Mutating a minibinder against inositol-phosphate phosphatase

The target is inositol-phosphate phosphatase from Cyanobacteriota.

Target sequence: MIYFWQQVYNFCQHITTRIGDKLLEDFAKLEPTRKADGSLVTAADKWADKEIRDAIKQCFPTHGILTEETEHLLPMNDWCWVIDPIDGTTNFTRGIPIWGISIGLLFKGTPVFGFVHFPQIQQTYHGYYYDDTGLTGPKGAYLNGDRIYTSTADASMNHIFTLCARSTEVLTRYFPCKIRLTGVASYNMLLVACGAALGAVEATPKIWDIAGAYPILRAAGGQLVHLEPDPVFPLPQGVDYSHRGFPSLCVAHPKLINEFKPLVEFIGEKALQHSPS

Starting binder, 66 residues: MLLYDESMAGFSEEEALKAVAERIEQLKAQGVSERDIKFILKVSQGAAPDKAEKMRAVYDEVMSRD

A model of the two together, with the target as the first chain:
């Protein structure tokens, strides 16, 4: 396993650097008027998706792949890569420097390794969390090679909670933290992982929005709470994830669940109300 | 396919570098581009940093043939 995990890390380091450098170059050369319809960002997503998929097939030919730009059935392979080639496409399109390449590696439907690279802010998160899979190898969560941990603080107005744009209804009532909206689902989760925020809520993330950041969050000491009845992971194989959202609360430590969940759980209840049987 | 992996545990350095050369030849025969073979080399070097320079030398030799 030691060579395997070193190869996984090195693969992610090299592919995200190559993709990130190219995306930075193309982004800086775009004229605003020709890019208003979002079509160029779509081409960048597709290009990055294909580059990553081709590299995975060459380096790890027995692994499955699920990406935002492919068929969205989870493959039957034990090892599966789940990719969001550009998390934060709106930020990327509008020139806000927070956007990233998100890579999750799943074993039998459980994300066990994550690698998320944010080219413009020069931040690279990675982490290992084997759960009950029986896998062995490196441990911990890292930002730019430095070990990171979630905060141990209690909620207060001196601490941060992050929202997505679709969860701002939370603000119609008292909330016990300062609010940040970054526009990037994986970055919101990773702010919890690094101890900058106490929690995050995402109303409609797809699996490729969370698979990369999840093992990093868990390895840092955090938790993800699904706001619907069933757990998110392990993912059943052969299921189509193209339309499935996973309303999720991330917390820095378990005590915060009791404080934050009542304030945000209506997000999951809305999803159930709109899901006819 | 990576150039260096767990199957080479217990190889001598000479045996490992010979296997690396054979894998590079296999990738060439399959029509994999030089860019992509070089990427596979970079990933493989990171897993065995003590052999990285010698792996590059093997790559240079094999890719210079023809």

Every structure and binding outcome here is a computed prediction, not a measurement.

1. Can I order glutamate 6 to tyrosine, phenylalanine 39 to tyrosine and alanine 47 to glutamine together without worrying about losing binding? Result: No, predicted binding drops sharply against the reference, the best design so far, which here is the starting binder. In the reference, loop residue Glu6 hydrogen-bonds to the backbone of target Met1, Ile2 and Tyr3. Phe39, in the binder's second helix, lies against target Phe11, His14, Ile15, Ala55 and Cys59, while loop residue Ala47 touches target Gln6 and Gln7. The variant has no reliable placement on the target, and the three mutations cannot be judged separately.

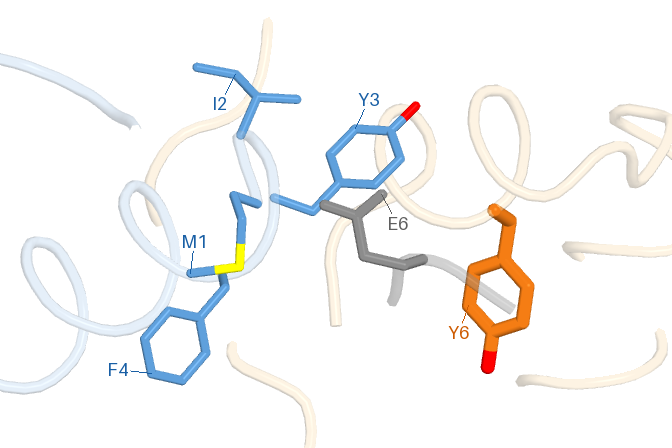
Glutamate 6 to tyrosine near target Met1, Ile2, Tyr3 and Phe4, overlaid on the reference pose, with the old side chain gray, the new one orange and target residues blue. These views use one predicted model apiece and draw its polar contacts as dashes; the text counts only contacts that most of the models share.

2. Does changing lysine 42 to proline, glycine 46 to leucine and alanine 47 to glycine weaken the interaction with the target? Result: Yes, the predicted interaction weakens greatly. Binder Lys42, in the second helix, rests on target His14, and the backbone of loop residue Gly46 hydrogen-bonds to target Asn10. Proline could disrupt the helix, leucine could restrict the loop, and glycine removes the methyl group of Ala47. Any of these might explain why the variant finds no dependable position.

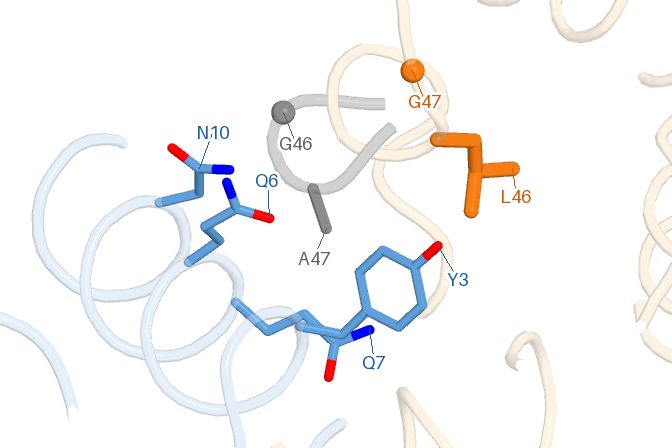
Glycine 46 to leucine and alanine 47 to glycine, overlaid on the reference pose beside target Tyr3, Gln6, Gln7 and Asn10.

3. How would you characterise the impact of glutamate 6 to tyrosine alone on the bound state? Result: The modelled bound state is strongly destabilised. With no trustworthy pose left, this mutation is enough to reproduce the loss in variant 1, though the other two may also be harmful. A carboxylate is well suited to accepting hydrogen bonds from the exposed backbone amides at the start of the target chain, and a bulky, neutral tyrosine probably cannot take its place.

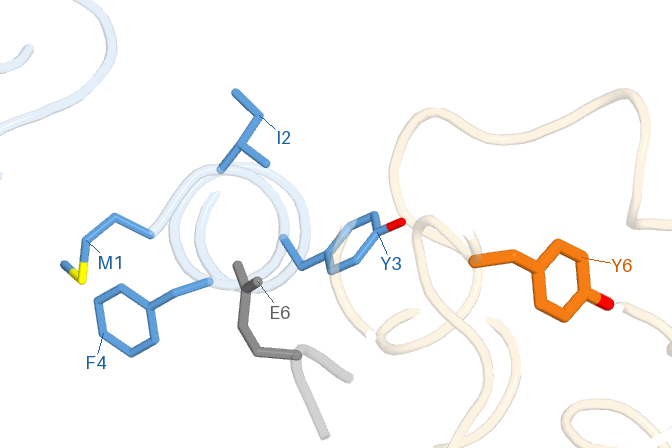
Glutamate 6 to tyrosine, overlaid on the reference pose with target Met1, Ile2, Tyr3 and Phe4.

4. Does the valine 43 to phenylalanine variant retain less affinity for the target than the reference? Result: Yes, it is predicted to retain far less. Binder Val43, in the second helix, nestles against target Gln7, Asn10 and Phe11. Phenylalanine keeps the position hydrophobic, yet the binder can no longer be placed with confidence. The likely reason is that a space fitted to valine has little room for a larger side chain.

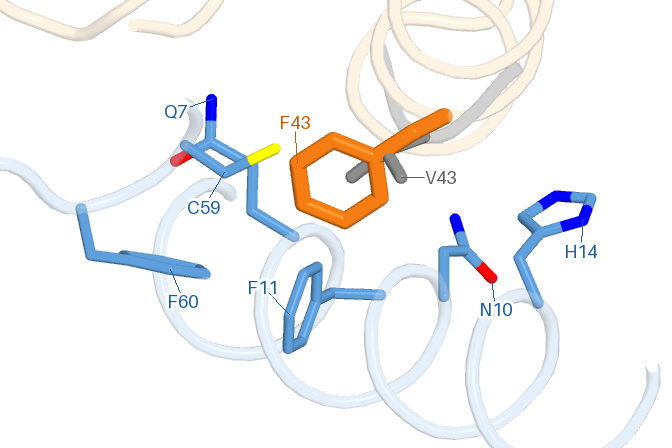
Valine 43 to phenylalanine, with target Gln7, Asn10, Phe11, His14, Cys59 and Phe60.

5. Can I order aspartate 5 to isoleucine without worrying about losing binding? Result: No, binding is expected to fall steeply. Binder Asp5, in the opening loop, only grazes target Tyr3 and Gln7, so its contacts do not explain why the variant lacks a reliable pose. One possibility is that aspartate helps shape the loop that presents its neighbours, Tyr4 and Glu6.

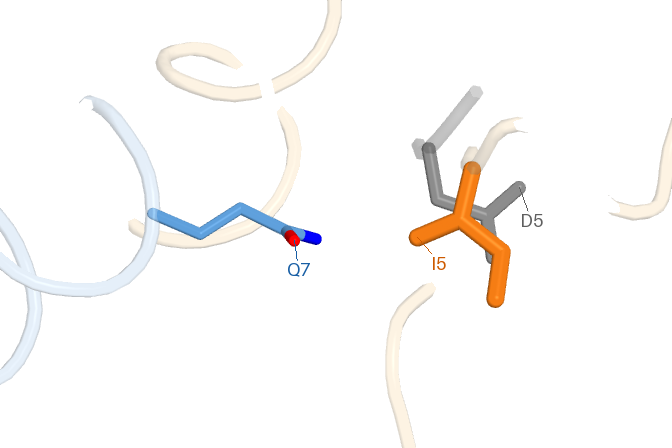
Aspartate 5 to isoleucine, with target Gln7.

6. Does changing leucine 2 to phenylalanine, tyrosine 4 to glutamate and isoleucine 40 to leucine weaken the interaction? Result: Yes, it is much weaker in the prediction. In the binder's opening loop, Leu2 sits against target Gln7, Cys59 and Phe60, while Tyr4 leans on target Tyr3 and hydrogen-bonds through its backbone to Gln7. Ile40, in the second helix, just brushes target Gln58 and Cys59. The variant's position is uncertain, perhaps because two hydrophobic side chains change shape and an aromatic ring gives way to a charge.

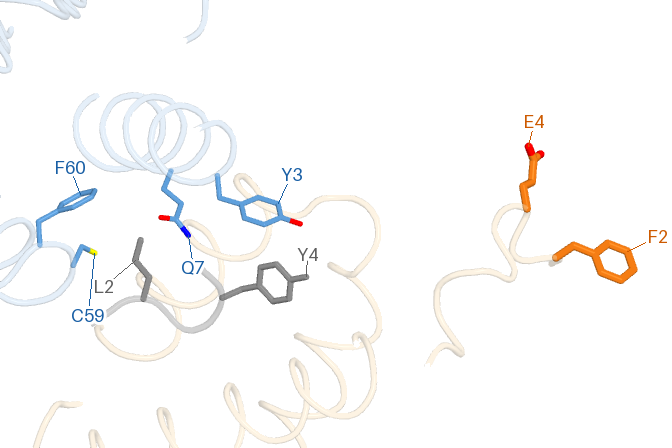
Leucine 2 to phenylalanine and tyrosine 4 to glutamate, overlaid on the reference pose with target Tyr3, Gln7, Cys59 and Phe60.

7. What is the impact of alanine 48 to proline on the bound state? Result: The modelled bound state is stabilised, and this variant becomes the reference. Position 48 lies in the loop after the binder's second helix, and neither residue makes a lasting target contact here. Elsewhere, binder Val43 gains contact with target Cys59, Leu2 loses target Phe60, and the backbone hydrogen bond to target Asn10 passes from Gly46 to Gln45. Proline restricts backbone motion, so it may help by steadying the loop beside the interface.

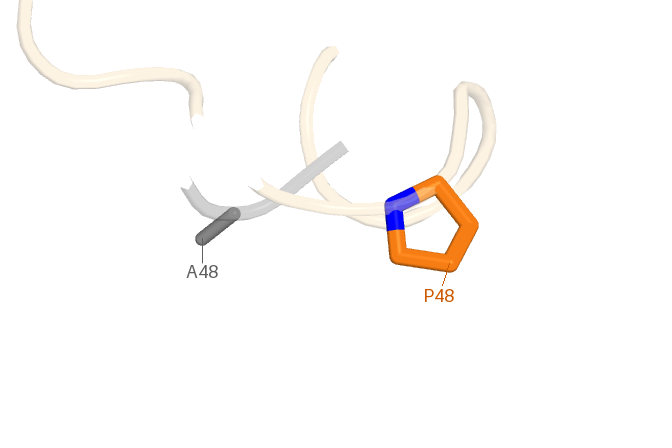
Alanine 48 to proline, with the earlier binder overlaid on the new pose and no target residue near enough to draw.

8. Does the variant with alanine 9 to valine, valine 43 to tyrosine and serine 44 to threonine retain less affinity than the reference? Result: Yes, its predicted affinity is far lower. Binder Val43 now meets target Gln7, Phe11 and Cys59, and the backbone of neighbouring Ser44 hydrogen-bonds to target Gln7. Loop residue Ala9 has no regular target contact. No convincing pose emerges. Crowding by tyrosine would agree with variant 4, but the other mutations may contribute.

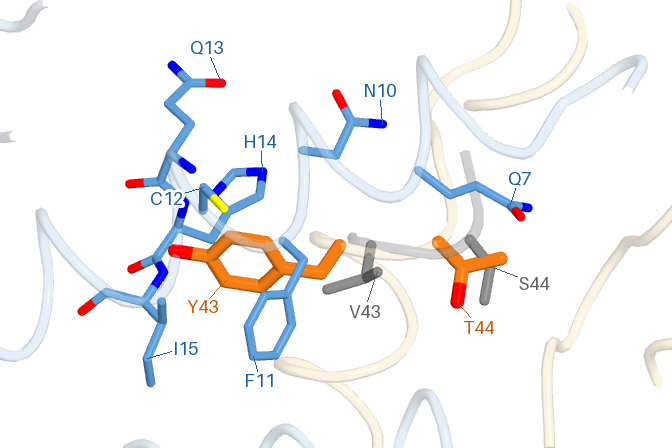
Valine 43 to tyrosine and serine 44 to threonine, overlaid on the reference pose with target Gln7 and Asn10 through Ile15.

9. Can I order tyrosine 4 to leucine, valine 43 to isoleucine and glutamine 45 to glutamate without worrying about losing binding? Result: No, a large drop in binding is predicted, and the pose becomes unreliable. Leucine removes the ring that binder Tyr4 lays on target Tyr3, and isoleucine adds a carbon at the seemingly tight position 43. Glutamate puts a charge at the end of the second helix, where the Gln45 backbone bonds to target Asn10. Each change looks modest, and none is tested alone.

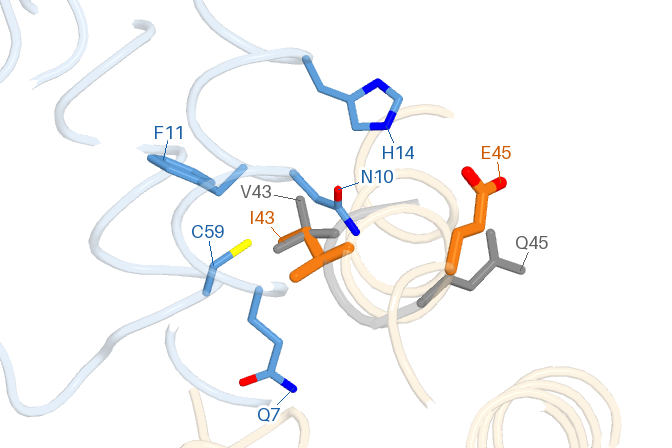
Valine 43 to isoleucine and glutamine 45 to glutamate, with target Gln7, Asn10, Phe11, His14 and Cys59.

10. Does leucine 2 to lysine weaken the interaction with the target? Result: Yes, the computed interaction weakens severely. Binder Leu2 touches target Gln7 and Cys59 in the reference, whereas the lysine variant has no dependable pose. A charged amine probably suits this largely nonpolar spot poorly. Since phenylalanine here also accompanies a loss in variant 6, leucine's shape may matter too.

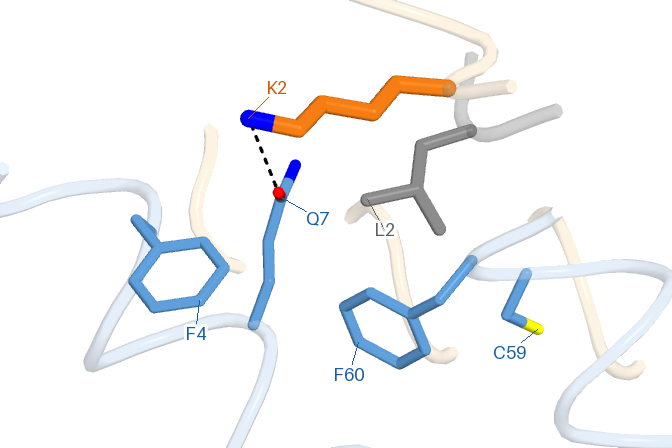
Leucine 2 to lysine, with target Phe4, Gln7, Cys59 and Phe60.

11. How do glutamate 6 to serine, lysine 42 to alanine and serine 44 to proline affect the bound state? Result: It is predicted to be greatly destabilised, with no clear placement of the binder. Serine is probably too short to replace the hydrogen bonds from binder Glu6 to the backbone of target Met1 and Ile2. Alanine gives up the long chain that covers target His14, and proline may distort the helix where Ser44 bonds to target Gln7. Their individual shares are unknown.

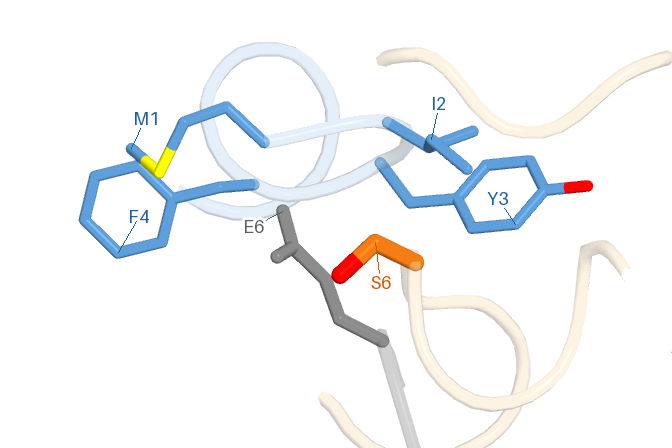
Glutamate 6 to serine, overlaid on the reference pose with target Met1, Ile2, Tyr3 and Phe4.

12. Does the glutamate 6 to isoleucine variant retain less affinity than the reference? Result: Yes, it is expected to retain much less, and its pose is uncertain. Binder Glu6 both touches target Met1 and hydrogen-bonds to the nearby backbone. Isoleucine could offer nonpolar contact, but its side chain cannot form those bonds. Tyrosine, serine and isoleucine all lack the carboxylate, which suggests that this group is what the site needs.

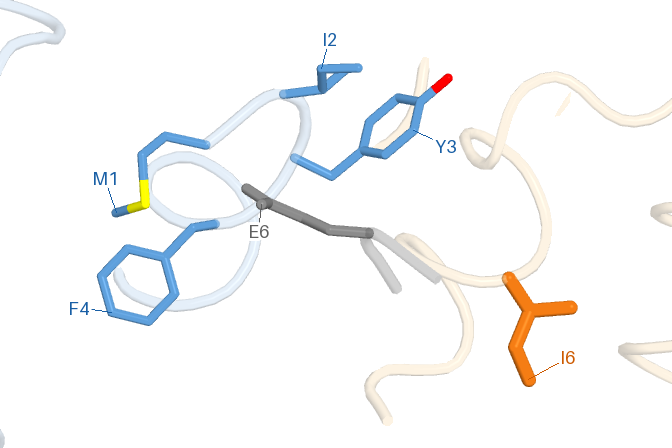
Glutamate 6 to isoleucine, overlaid on the reference pose with target Met1, Ile2, Tyr3 and Phe4.

13. Can I order methionine 1 to phenylalanine, phenylalanine 39 to tyrosine and lysine 42 to glycine without worrying about losing binding? Result: No, predicted binding falls a long way. Binder Met1 pairs backbone to backbone with target Gln58, a bond that phenylalanine could in principle keep. Tyrosine brings a hydroxyl into the mostly hydrophobic patch around binder Phe39, and glycine removes the side chain on target His14 while possibly loosening the helix. No reliable pose remains to tell these effects apart.

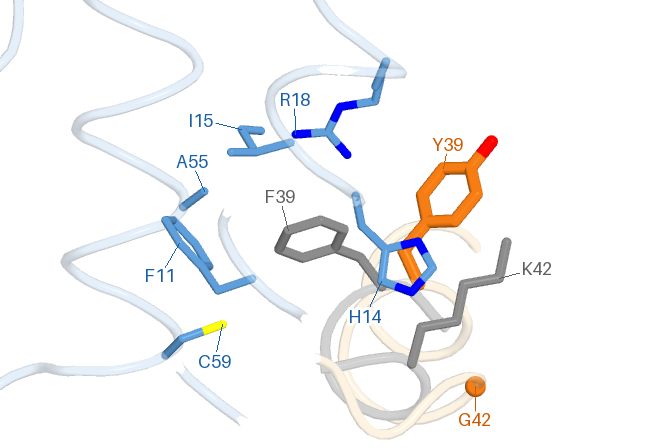
Phenylalanine 39 to tyrosine and lysine 42 to glycine, overlaid on the reference pose with target Phe11, His14, Ile15, Arg18, Ala55 and Cys59.

14. Does changing methionine 1 to phenylalanine, tyrosine 4 to tryptophan and valine 43 to glutamate weaken the interaction? Result: Yes, the modelled interaction is far weaker, with no settled binding position. The first two mutations add bulk to the binder loop that meets target Gln58, Tyr3 and Gln7. The third would press a charge against target Phe11 and Cys59. It is a plausible cause, though not isolated, and every replacement tried for Val43 is larger than valine.

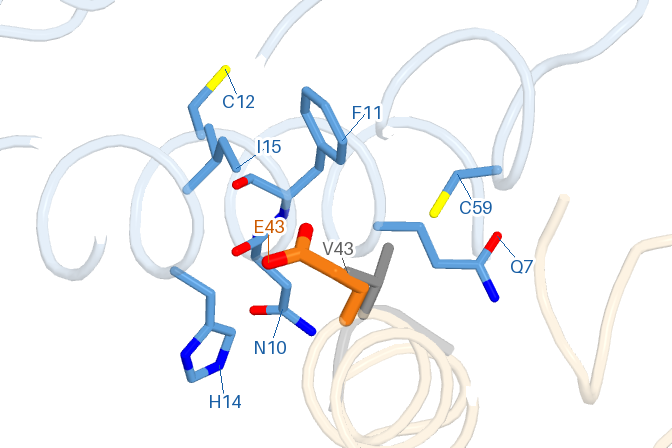
Valine 43 to glutamate, overlaid on the reference pose with target Gln7, Asn10, Phe11, Cys12, His14, Ile15 and Cys59.

15. How would you characterise the impact of serine 12 to threonine, lysine 51 to leucine and arginine 56 to glycine on the bound state? Result: The predicted bound state is stabilised, and all three mutations pass into the new reference. Binder position 12 is in a loop and positions 51 and 56 are in the third helix, with no lasting target contact before or after. Elsewhere, binder Leu2 regains target Phe60, and the backbones of Lys42 and Gly46 bond to target Asn10 and Gln7, respectively. Binder Tyr4 loses its contact with target Tyr3, and Gln45 loses its bond to Asn10. The benefit seems indirect, perhaps through the binder's own fold, and cannot be assigned to one mutation.

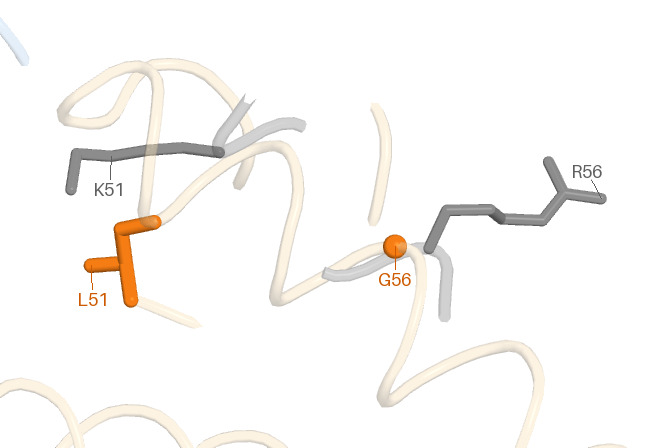
Lysine 51 to leucine and arginine 56 to glycine, with no target residue near enough to draw.

Variant 15 is the best design overall, carrying Thr12, Pro48, Leu51 and Gly56. It is predicted to bind far better than the starting binder, and its interface is modelled with confidence.

Final binder: MLLYDESMAGFTEEEALKAVAERIEQLKAQGVSERDIKFILKVSQGAPPDLAEKMGAVYDEVMSRD

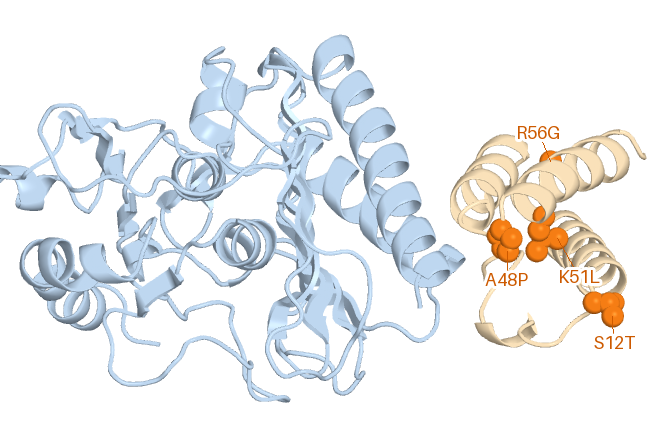
The whole final complex, with the target pale blue, the binder pale orange and side chains that differ from the start as orange spheres.

For this target, the predictions favor a closely fitted hydrophobic core. That means phenylalanine at binder position 39 against target Phe11, His14, Ile15, Ala55 and Cys59, a small valine at 43 against Gln7, Phe11 and Cys59, and leucine at 2 against Gln7, Cys59 and Phe60. Around this core they favor Glu6 bonding to the backbone of target Met1, Asp5 beside it, and the long side chain of Lys42 over target His14. The support for Phe39 and Lys42 comes only from contacts and combined mutations.

The final model also has salt bridges from binder Arg35 to target Glu51 and from binder Asp36 to target Arg18, neither tested by mutation, although Arg35 also lies near the like-charged Arg18. Backbone hydrogen bonds reach target Gln7, Asn10 and Gln58, and binder Pro48 now rests on target Tyr3.

The predictions argue against extra bulk at 43, a positive charge at 2, isoleucine at 5 and losing the carboxylate at 6. Less directly, they discourage proline or glycine in the contacting helix. They favor keeping the contact residues and adjusting the framework around them, as with the loop proline at 48.